The starting design is a 71-residue minibinder for which no confident placement is found on its target, the putative fimbrial chaperone ElfD from Gammaproteobacteria. All structures and binding outcomes here are computer predictions, not measurements.

Target: MNVLNSRIFFITTLILGFFYCQLAWSANNAFEFSLQRMTYNEGSKSISIGLRNNEKKAYLVQASMRWLDESTGLQLIDKKENPPFILTPLLQKIEPEEYYEWVIKFTGSESTIPTDRESVYISQFRLIPSTSEETPNVQMNFIRALNFKVYYRPKSLEGIEIKDAEKKLSFSIDGNKIIAKNDSPIYLAFNTIKINGKEIELQELSKNVPPFGTQEYLFSNEKKITSIHWQILDEFMFPLDEKIKTVN

Starting design: MTIELTFDNEDFSNITVTIDLDNYTAYVSSDESNLFYEIFEEDGELYLEIRVFEGDLIYEYELKIIQLPDE

Predicted starting complex, target first:
């Protein structure tokens, strides 16, 4: 009798099969991938990420590990050392409808990386099309890049869940910005932040709150802040329950 | 002369890029999303960079515009 609440039920399986067919028809991403938090646990052989090319032309995929600028949430361009990971293969052609899986392996020394907190890096996939677009007066090259954060988790932090770590999050206000403080050993990422009911721009939310650190979030507001609402993303990139702080 | 391009990506709304070839500038419009974009020139070529944010994922799109010679 729990058929509507369970994916395992026979009727649920029939509906799920129909539902999958509708999802396949409504698959909207040019490149399909699994959205989940990419966490490398110390001692693992590797982690993997797969992409499917849903477009009608082939792409050359240039894959690399990059440094993260934690203050912007974007790639840090100036650093010349390589991150302590290898993402392989470095170059891979993906035909239409092809699925391919990359491997991320830790190459650093566990003695040179923090043991009491997570570290974060970027896996980047540049999608280079086989042809460019032309009009009579211009030639245009359109290059896509997918950037996925990769978290190194020391063995001492194994099993820590985001739902528990978010209990160590707190906020303060400094002029036109709020300061999120994270007293947990793992990175926290927001699904939303609302100031007096108004959402902060998604570009700001790309910044994580680092372990045992703070992050600043800018907002434009002419009035005194009276409330802060937020949601943290869990290990599967789903939002946790909304939290509220009333400010006087 | 102007060129109008429409990009439709299922991860973000339709984006219309208007390129003014006489002034070598570009303008981006999107009706339903707050996109971050940058327009810059490097070595006489016009670049448009668009970023779309989804959780920990950042989609980056770079359009390089090369003006072909007149006949």

Mutations are always in the binder. Each round modifies the best design so far, called the reference, and is compared with it.

## Round 1

The starting design has no dependable contacts to lose. With I to K at position 19, E to H at 54 and E to P at 62, how would it fare?

Likely worse than the reference, which stays. The variant also lacks a settled pose, so contacts cannot explain the decline, though proline generally disrupts strands like the one holding position 62.

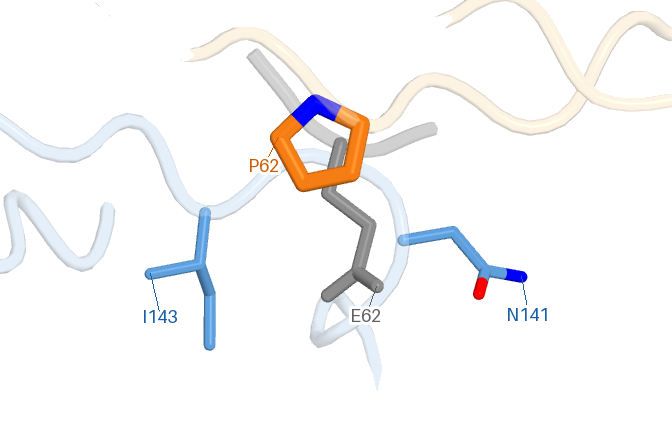
E to P at position 62 near target N141 and I143, with the old side chain gray, the new one orange and target residues blue. Throughout, dashed lines are the polar contacts of just the one model drawn; the discussion ignores those that don't recur across predictions.

## Round 2

Is F to M at position 36, with G to Q at 55 and E to D at 60, an improvement on the unplaced reference?

No, it is predicted to be on par and is not kept. Contacts do appear: M36 meets target Q203, Q55 reaches target N191, L233 and M237, and D60 hydrogen-bonds to target A145 and N147. They bring no overall advantage.

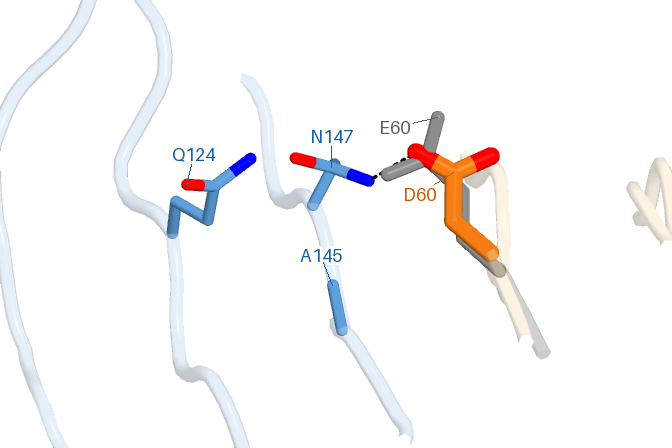
E to D at position 60, with target Q124, A145 and N147.

## Round 3

Still without known contacts, does the binder tolerate I to F at position 58, E to K at 60 and L to R at 68?

No, predicted binding suffers, and the mutations are dropped. No reliable pose emerges to show why.

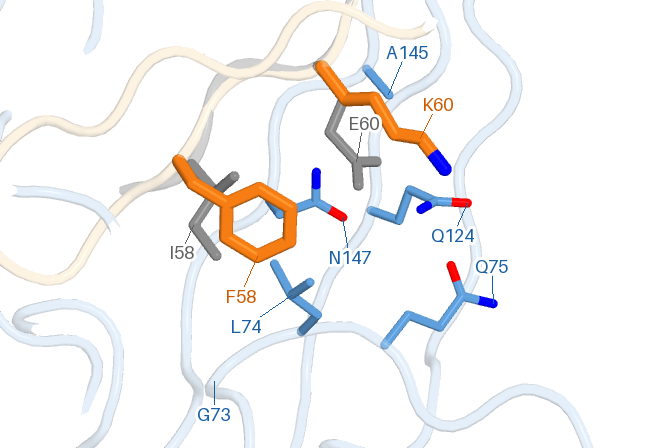
I to F at position 58 and E to K at 60, with target L74, Q124, A145 and N147.

## Round 4

Do F to L at position 36, D to S at 56 and L to I at 68, all without established partners, make a stronger binder?

No, a weaker one is predicted. Its placement remains uncertain, leaving the cause unknown, and the starting design stays.

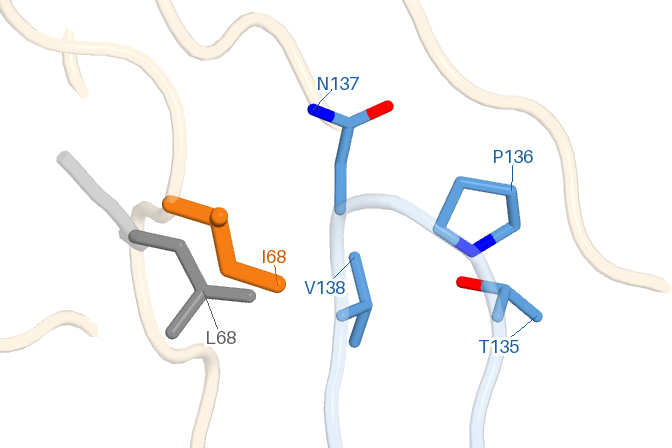
L to I at position 68 near target T135 to V138, with the old binder overlaid on the new pose.

## Round 5

Next come F to W at position 36, F to L at 53 and I to K at 66, again with no prior contacts to go on. Does affinity improve?

Yes, predicted affinity improves, and this becomes the reference. W36 rests against target L202 and Q203, and L53 against target L202, L205 and S206. The backbone of K66 pairs with that of target Q139. Covering the helix's leucines plausibly helps anchor the binder, though no mutation is tested alone.

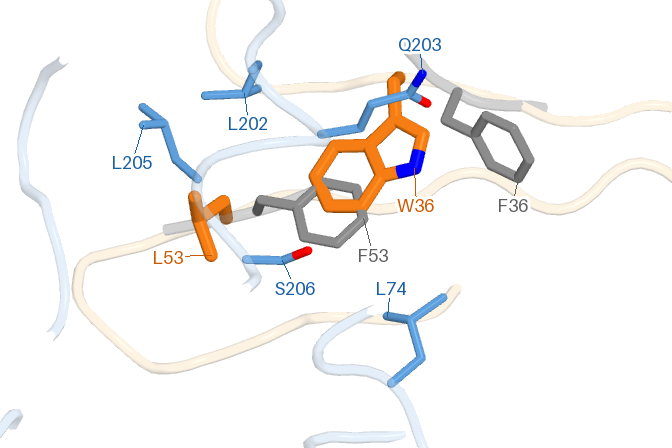
F to L at position 53 and F to W at 36, with target L202, Q203, L205 and S206.

## Round 6

Binder E10 lies against the like-charged target E55, G55 grazes target L233 and M237, and L57 touches target F33 and L146 through F148. Is binding gained or reduced with E to G at position 10, G to K at 55 and L to M at 57?

Neither, by prediction, so the reference stands. In a shifted pose, G10 leaves the interface and K55 hydrogen-bonds to target N191, while M57 keeps only target F33 and F148. Relieved repulsion and new contacts may offset the lost packing.

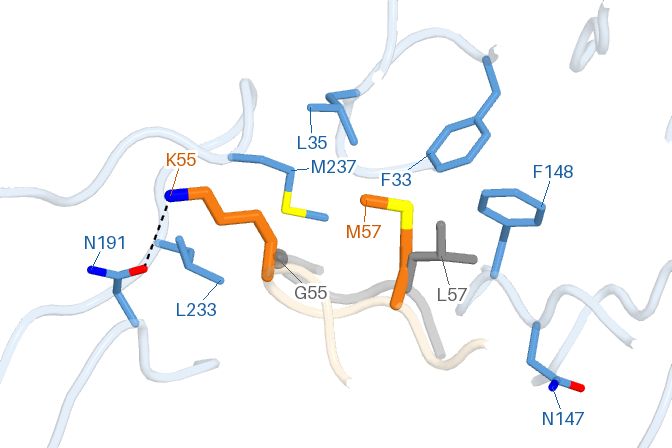
L to M at position 57 and G to K at 55, with target F33, F148, N191, L233 and M237.

## Round 7

Binder E32 has no lasting partner, R51 leans on target L74, and Q67 brushes target N137. How would E to N at position 32, R to Q at 51 and Q to E at 67 fare?

Likely worse than the reference, so they are discarded. The pose moves, and Q51 scarcely reaches target L74. Arginine's long hydrocarbon stem may cover that leucine better, but the other mutations could also contribute.

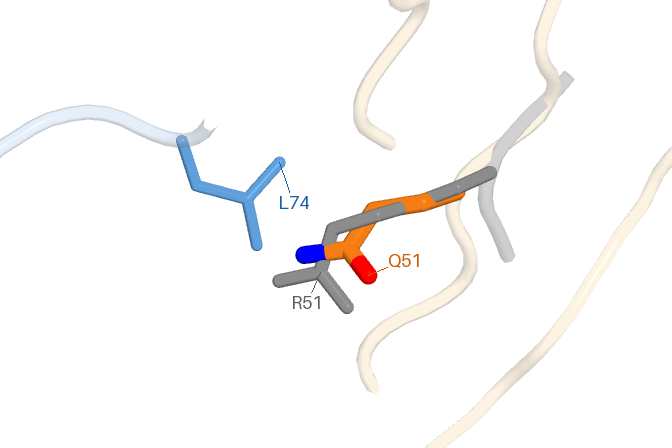
R to Q at position 51, with target L74.

## Round 8

Binder E54 touches target L35, D56 forms a salt bridge with target K149 and a hydrogen bond with target Y151, and L57 sits by target F33 and F148. Is E to Q at position 54, with D to Y at 56 and L to M at 57, an improvement?

No, it is modelled as on par, and the reference remains. The pose shifts, and Q54 and M57 make lighter contact. Y56 gives up the salt bridge but spreads across target R37, Y151, A189, L233 and M237 and hydrogen-bonds to the target backbone, perhaps compensating.

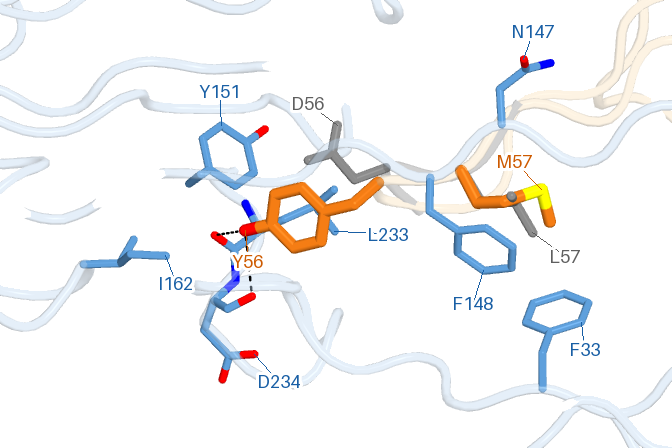
D to Y at position 56 and L to M at 57, with target F33, F148, Y151, L233 and D234.

## Round 9

Binder D11 forms a salt bridge with target R144 but lies near the acidic target E55. S13 has no regular contact, and K64 pairs by backbone with target N141. Do D to F at position 11, S to G at 13 and K to S at 64 leave binding intact?

Yes, and predicted binding improves, making this the reference. F11 meets target N29, G13 stays free, and S64 keeps the backbone pairing. As the pose adjusts, binder M1 reaches target V138 and binder E62 forms a salt bridge with target R126. Removing a repulsion or reseating the binder could explain the gain.

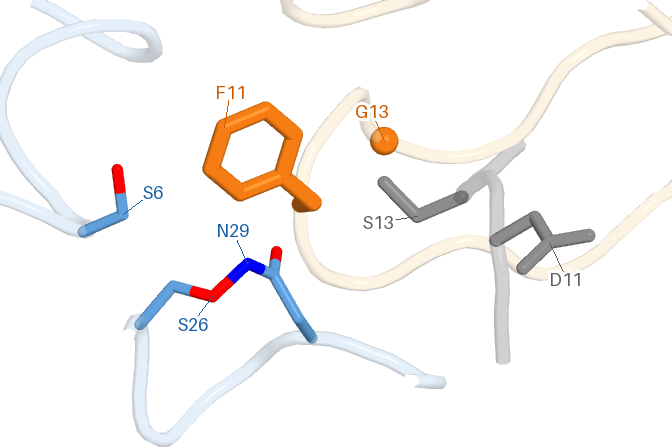
D to F at position 11 and S to G at 13, with target S6, S26 and N29 and the old binder overlaid on the new pose.

## Round 10

Binder E10 now touches target N28, E54 target L35, and Y59 target F33 and L146. Do E to S at position 10, E to Q at 54 and Y to W at 59 make a stronger binder?

No, it is expected to bind about as well and is set aside. W59 keeps the same partners, suggesting either ring suits this hydrophobic patch. S10 meets target N29 and Q54 adds target F33, while binder W36 and I58 lose target L202 and L74, respectively.

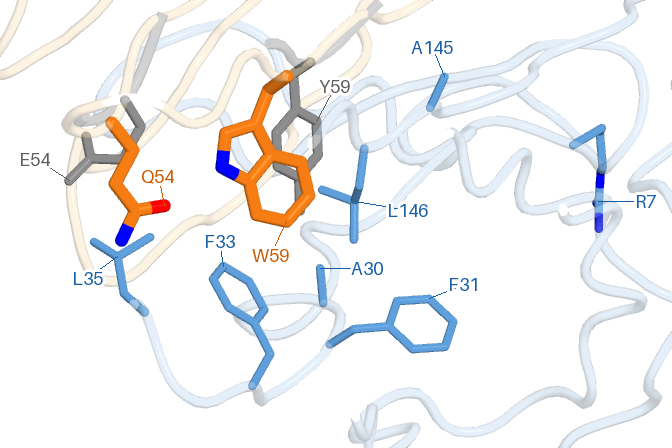
Y to W at position 59 and E to Q at 54, with target F33, L35 and L146.

## Round 11

Binder S33 is unengaged, G55 skims target L233 and M237, and D56 hydrogen-bonds to target Y151 while touching target A189 and M237. Does affinity improve with S to T at position 33, G to A at 55 and D to S at 56?

No, predicted affinity drops, and the reference holds. T33 stays unengaged and A55 packs more closely, but S56 loses the hydrogen bond. Binder E54 and Y59 also lose target L35 and F33, respectively. Serine may be too short to secure this loop, as aspartate and tyrosine appear to do.

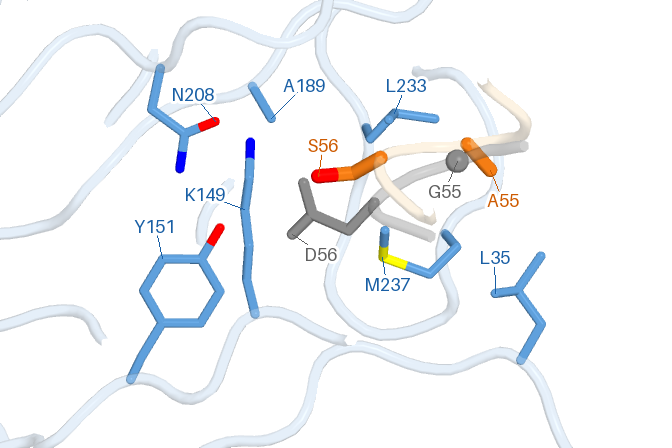
D to S at position 56 and G to A at 55, with target K149, Y151, L233 and M237.

## Round 12

Binder L53 lies on the helix at target L202, D56 bonds to target Y151, and K66 pairs with target Q139. Is binding gained or reduced with L to H at position 53, D to I at 56 and K to L at 66?

Greatly reduced, the model predicts, and the variant is rejected. No credible pose survives. Polar histidine may suit the helix's leucines poorly, and isoleucine cannot replace aspartate's side-chain hydrogen bond, but the blame cannot be apportioned.

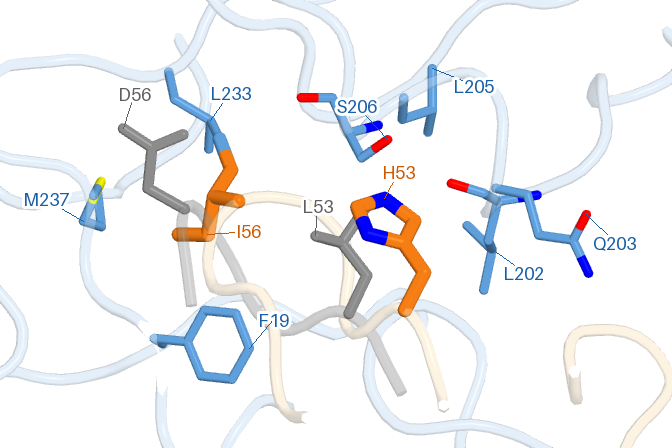
D to I at position 56 and L to H at 53, with target L202, L205, S206, L233 and M237.

## Round 13

Binder D8 has no stable contact, E10 touches target N28, and L57 meets target F33, L35, N147 and F148. How would D to S at position 8, E to K at 10 and L to I at 57 fare?

Likely on par with the reference, which is retained. S8 and K10 stay off the target, and I57 keeps target F33 and F148. Those rings seem to accept several aliphatic side chains.

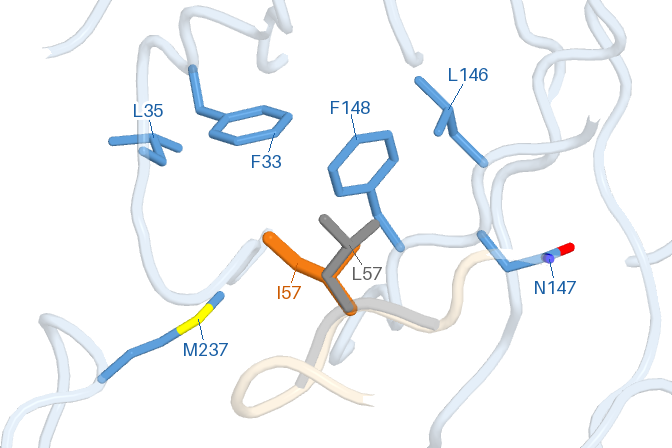
L to I at position 57, with target F33, L35, N147 and F148.

## Round 14

Binder E10 touches target N28, L53 target L202, L205 and S206, and Y61 target F142 and R144. Is E to G at position 10, with L to A at 53 and Y to L at 61, an improvement?

Yes, a predicted improvement, and the new reference. G10 just brushes target A30, A53 keeps only target L202, and L61 only target F142. Binder D56 gains backbone pairing with target K149 and packing against target Y151, although binder Y59 loses target F33 and binder E62 its salt bridge. Smaller side chains may let the backbones fit together better.

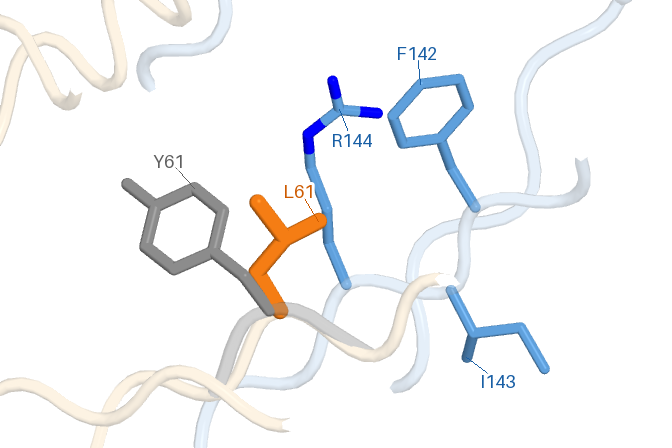
Y to L at position 61, with target F142, I143 and R144.

## Round 15

Binder I3 contacts target V138, L63 contacts target M140, and K66 pairs with target Q139. Do I to L at position 3, L to I at 63 and K to V at 66 leave binding intact?

Yes, and computed binding improves, so all are carried forward. L3 and V66 keep their partners, while I63 turns to target F142. Binder N9 and F11 engage target R144 and binder L57 reaches target N147, though binder D56 loses its backbone pairing. Isoleucine and valine favor strands and may steady this one.

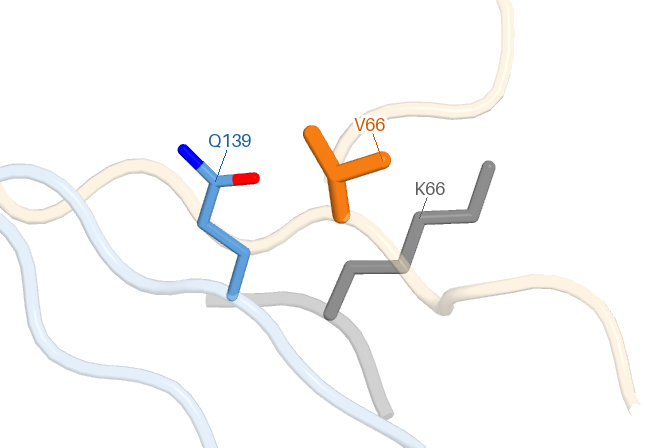
K to V at position 66, with target Q139.

## Round 16

Binder Y24 is away from the interface, L57 touches target F33 and L146 through F148, and D70 hydrogen-bonds to target N137. Do Y to K at position 24, L to M at 57 and D to S at 70 make a stronger binder?

No, predicted binding is about the same, and the reference stays. K24 and S70 make no lasting contact, and M57 again keeps only target F33 and F148. Binder L5 and I63 gain target F142 and M140, respectively, perhaps balancing the losses.

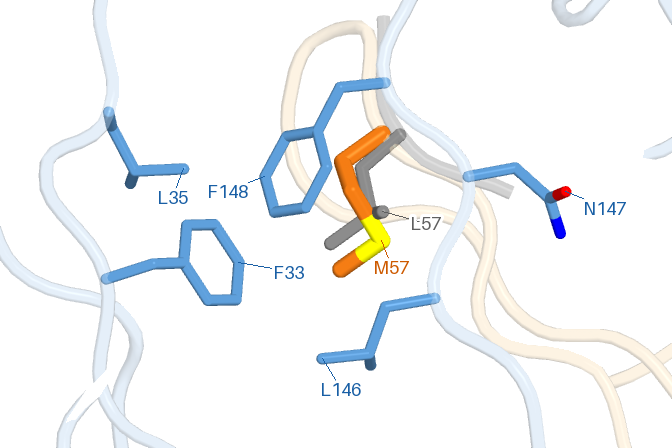
L to M at position 57, with target F33, L146, N147 and F148.

## What the predictions favor

The best design is that of round 15, which also carries the mutations of rounds 5, 9 and 14. It is predicted to bind far better than the start, with a confidently modelled interface.

Final design: MTLELTFDNGFFGNITVTIDLDNYTAYVSSDESNLWYEIFEEDGELYLEIRVAEGDLIYELEISIVQLPDE

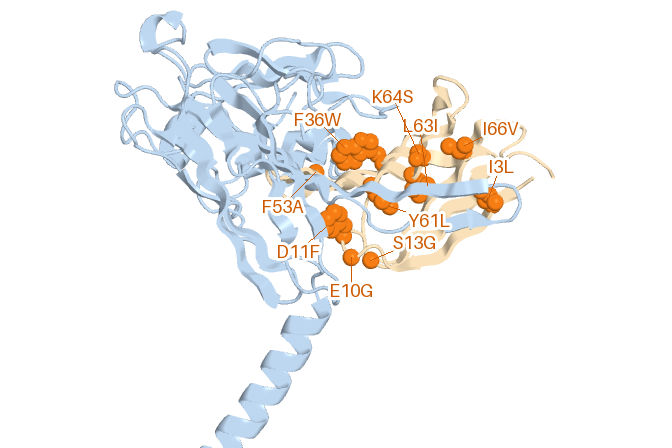
The final complex, with the target pale blue, the binder pale orange and side chains that differ from the start as orange spheres.

Above all, the predictions favor strand pairing. Binder positions 58, 60, 62, 64, 66 and 68 form backbone hydrogen bonds with target N147, A145, I143, N141, Q139 and N137, respectively. Between them, hydrophobic side chains at 57, 59, 61, 63 and 65 cover target F33, F148, L146, F142 and M140. Binder M1, L3, L5, F7 and F11 extend that cover along target V138 to L146. Extra bulk seems unnecessary: leucine serves at 61, and tryptophan at 59 brings no evident gain.

Around the target helix at L202, the favored designs carry tryptophan at binder position 36 and a nonpolar residue as small as alanine at 53. Binder position 56 appears to need a side chain that can reach and hydrogen-bond near target Y151, with aspartate retained and tyrosine tolerated. Long R51 covers target L74, and the better designs shed the acids at binder positions 10 and 11, near target E55.

The predictions discourage serine or isoleucine at 56, histidine at 53, glutamine at 51 and proline in the pairing strand. Each was tried only alongside other mutations, so these cautions remain inferences.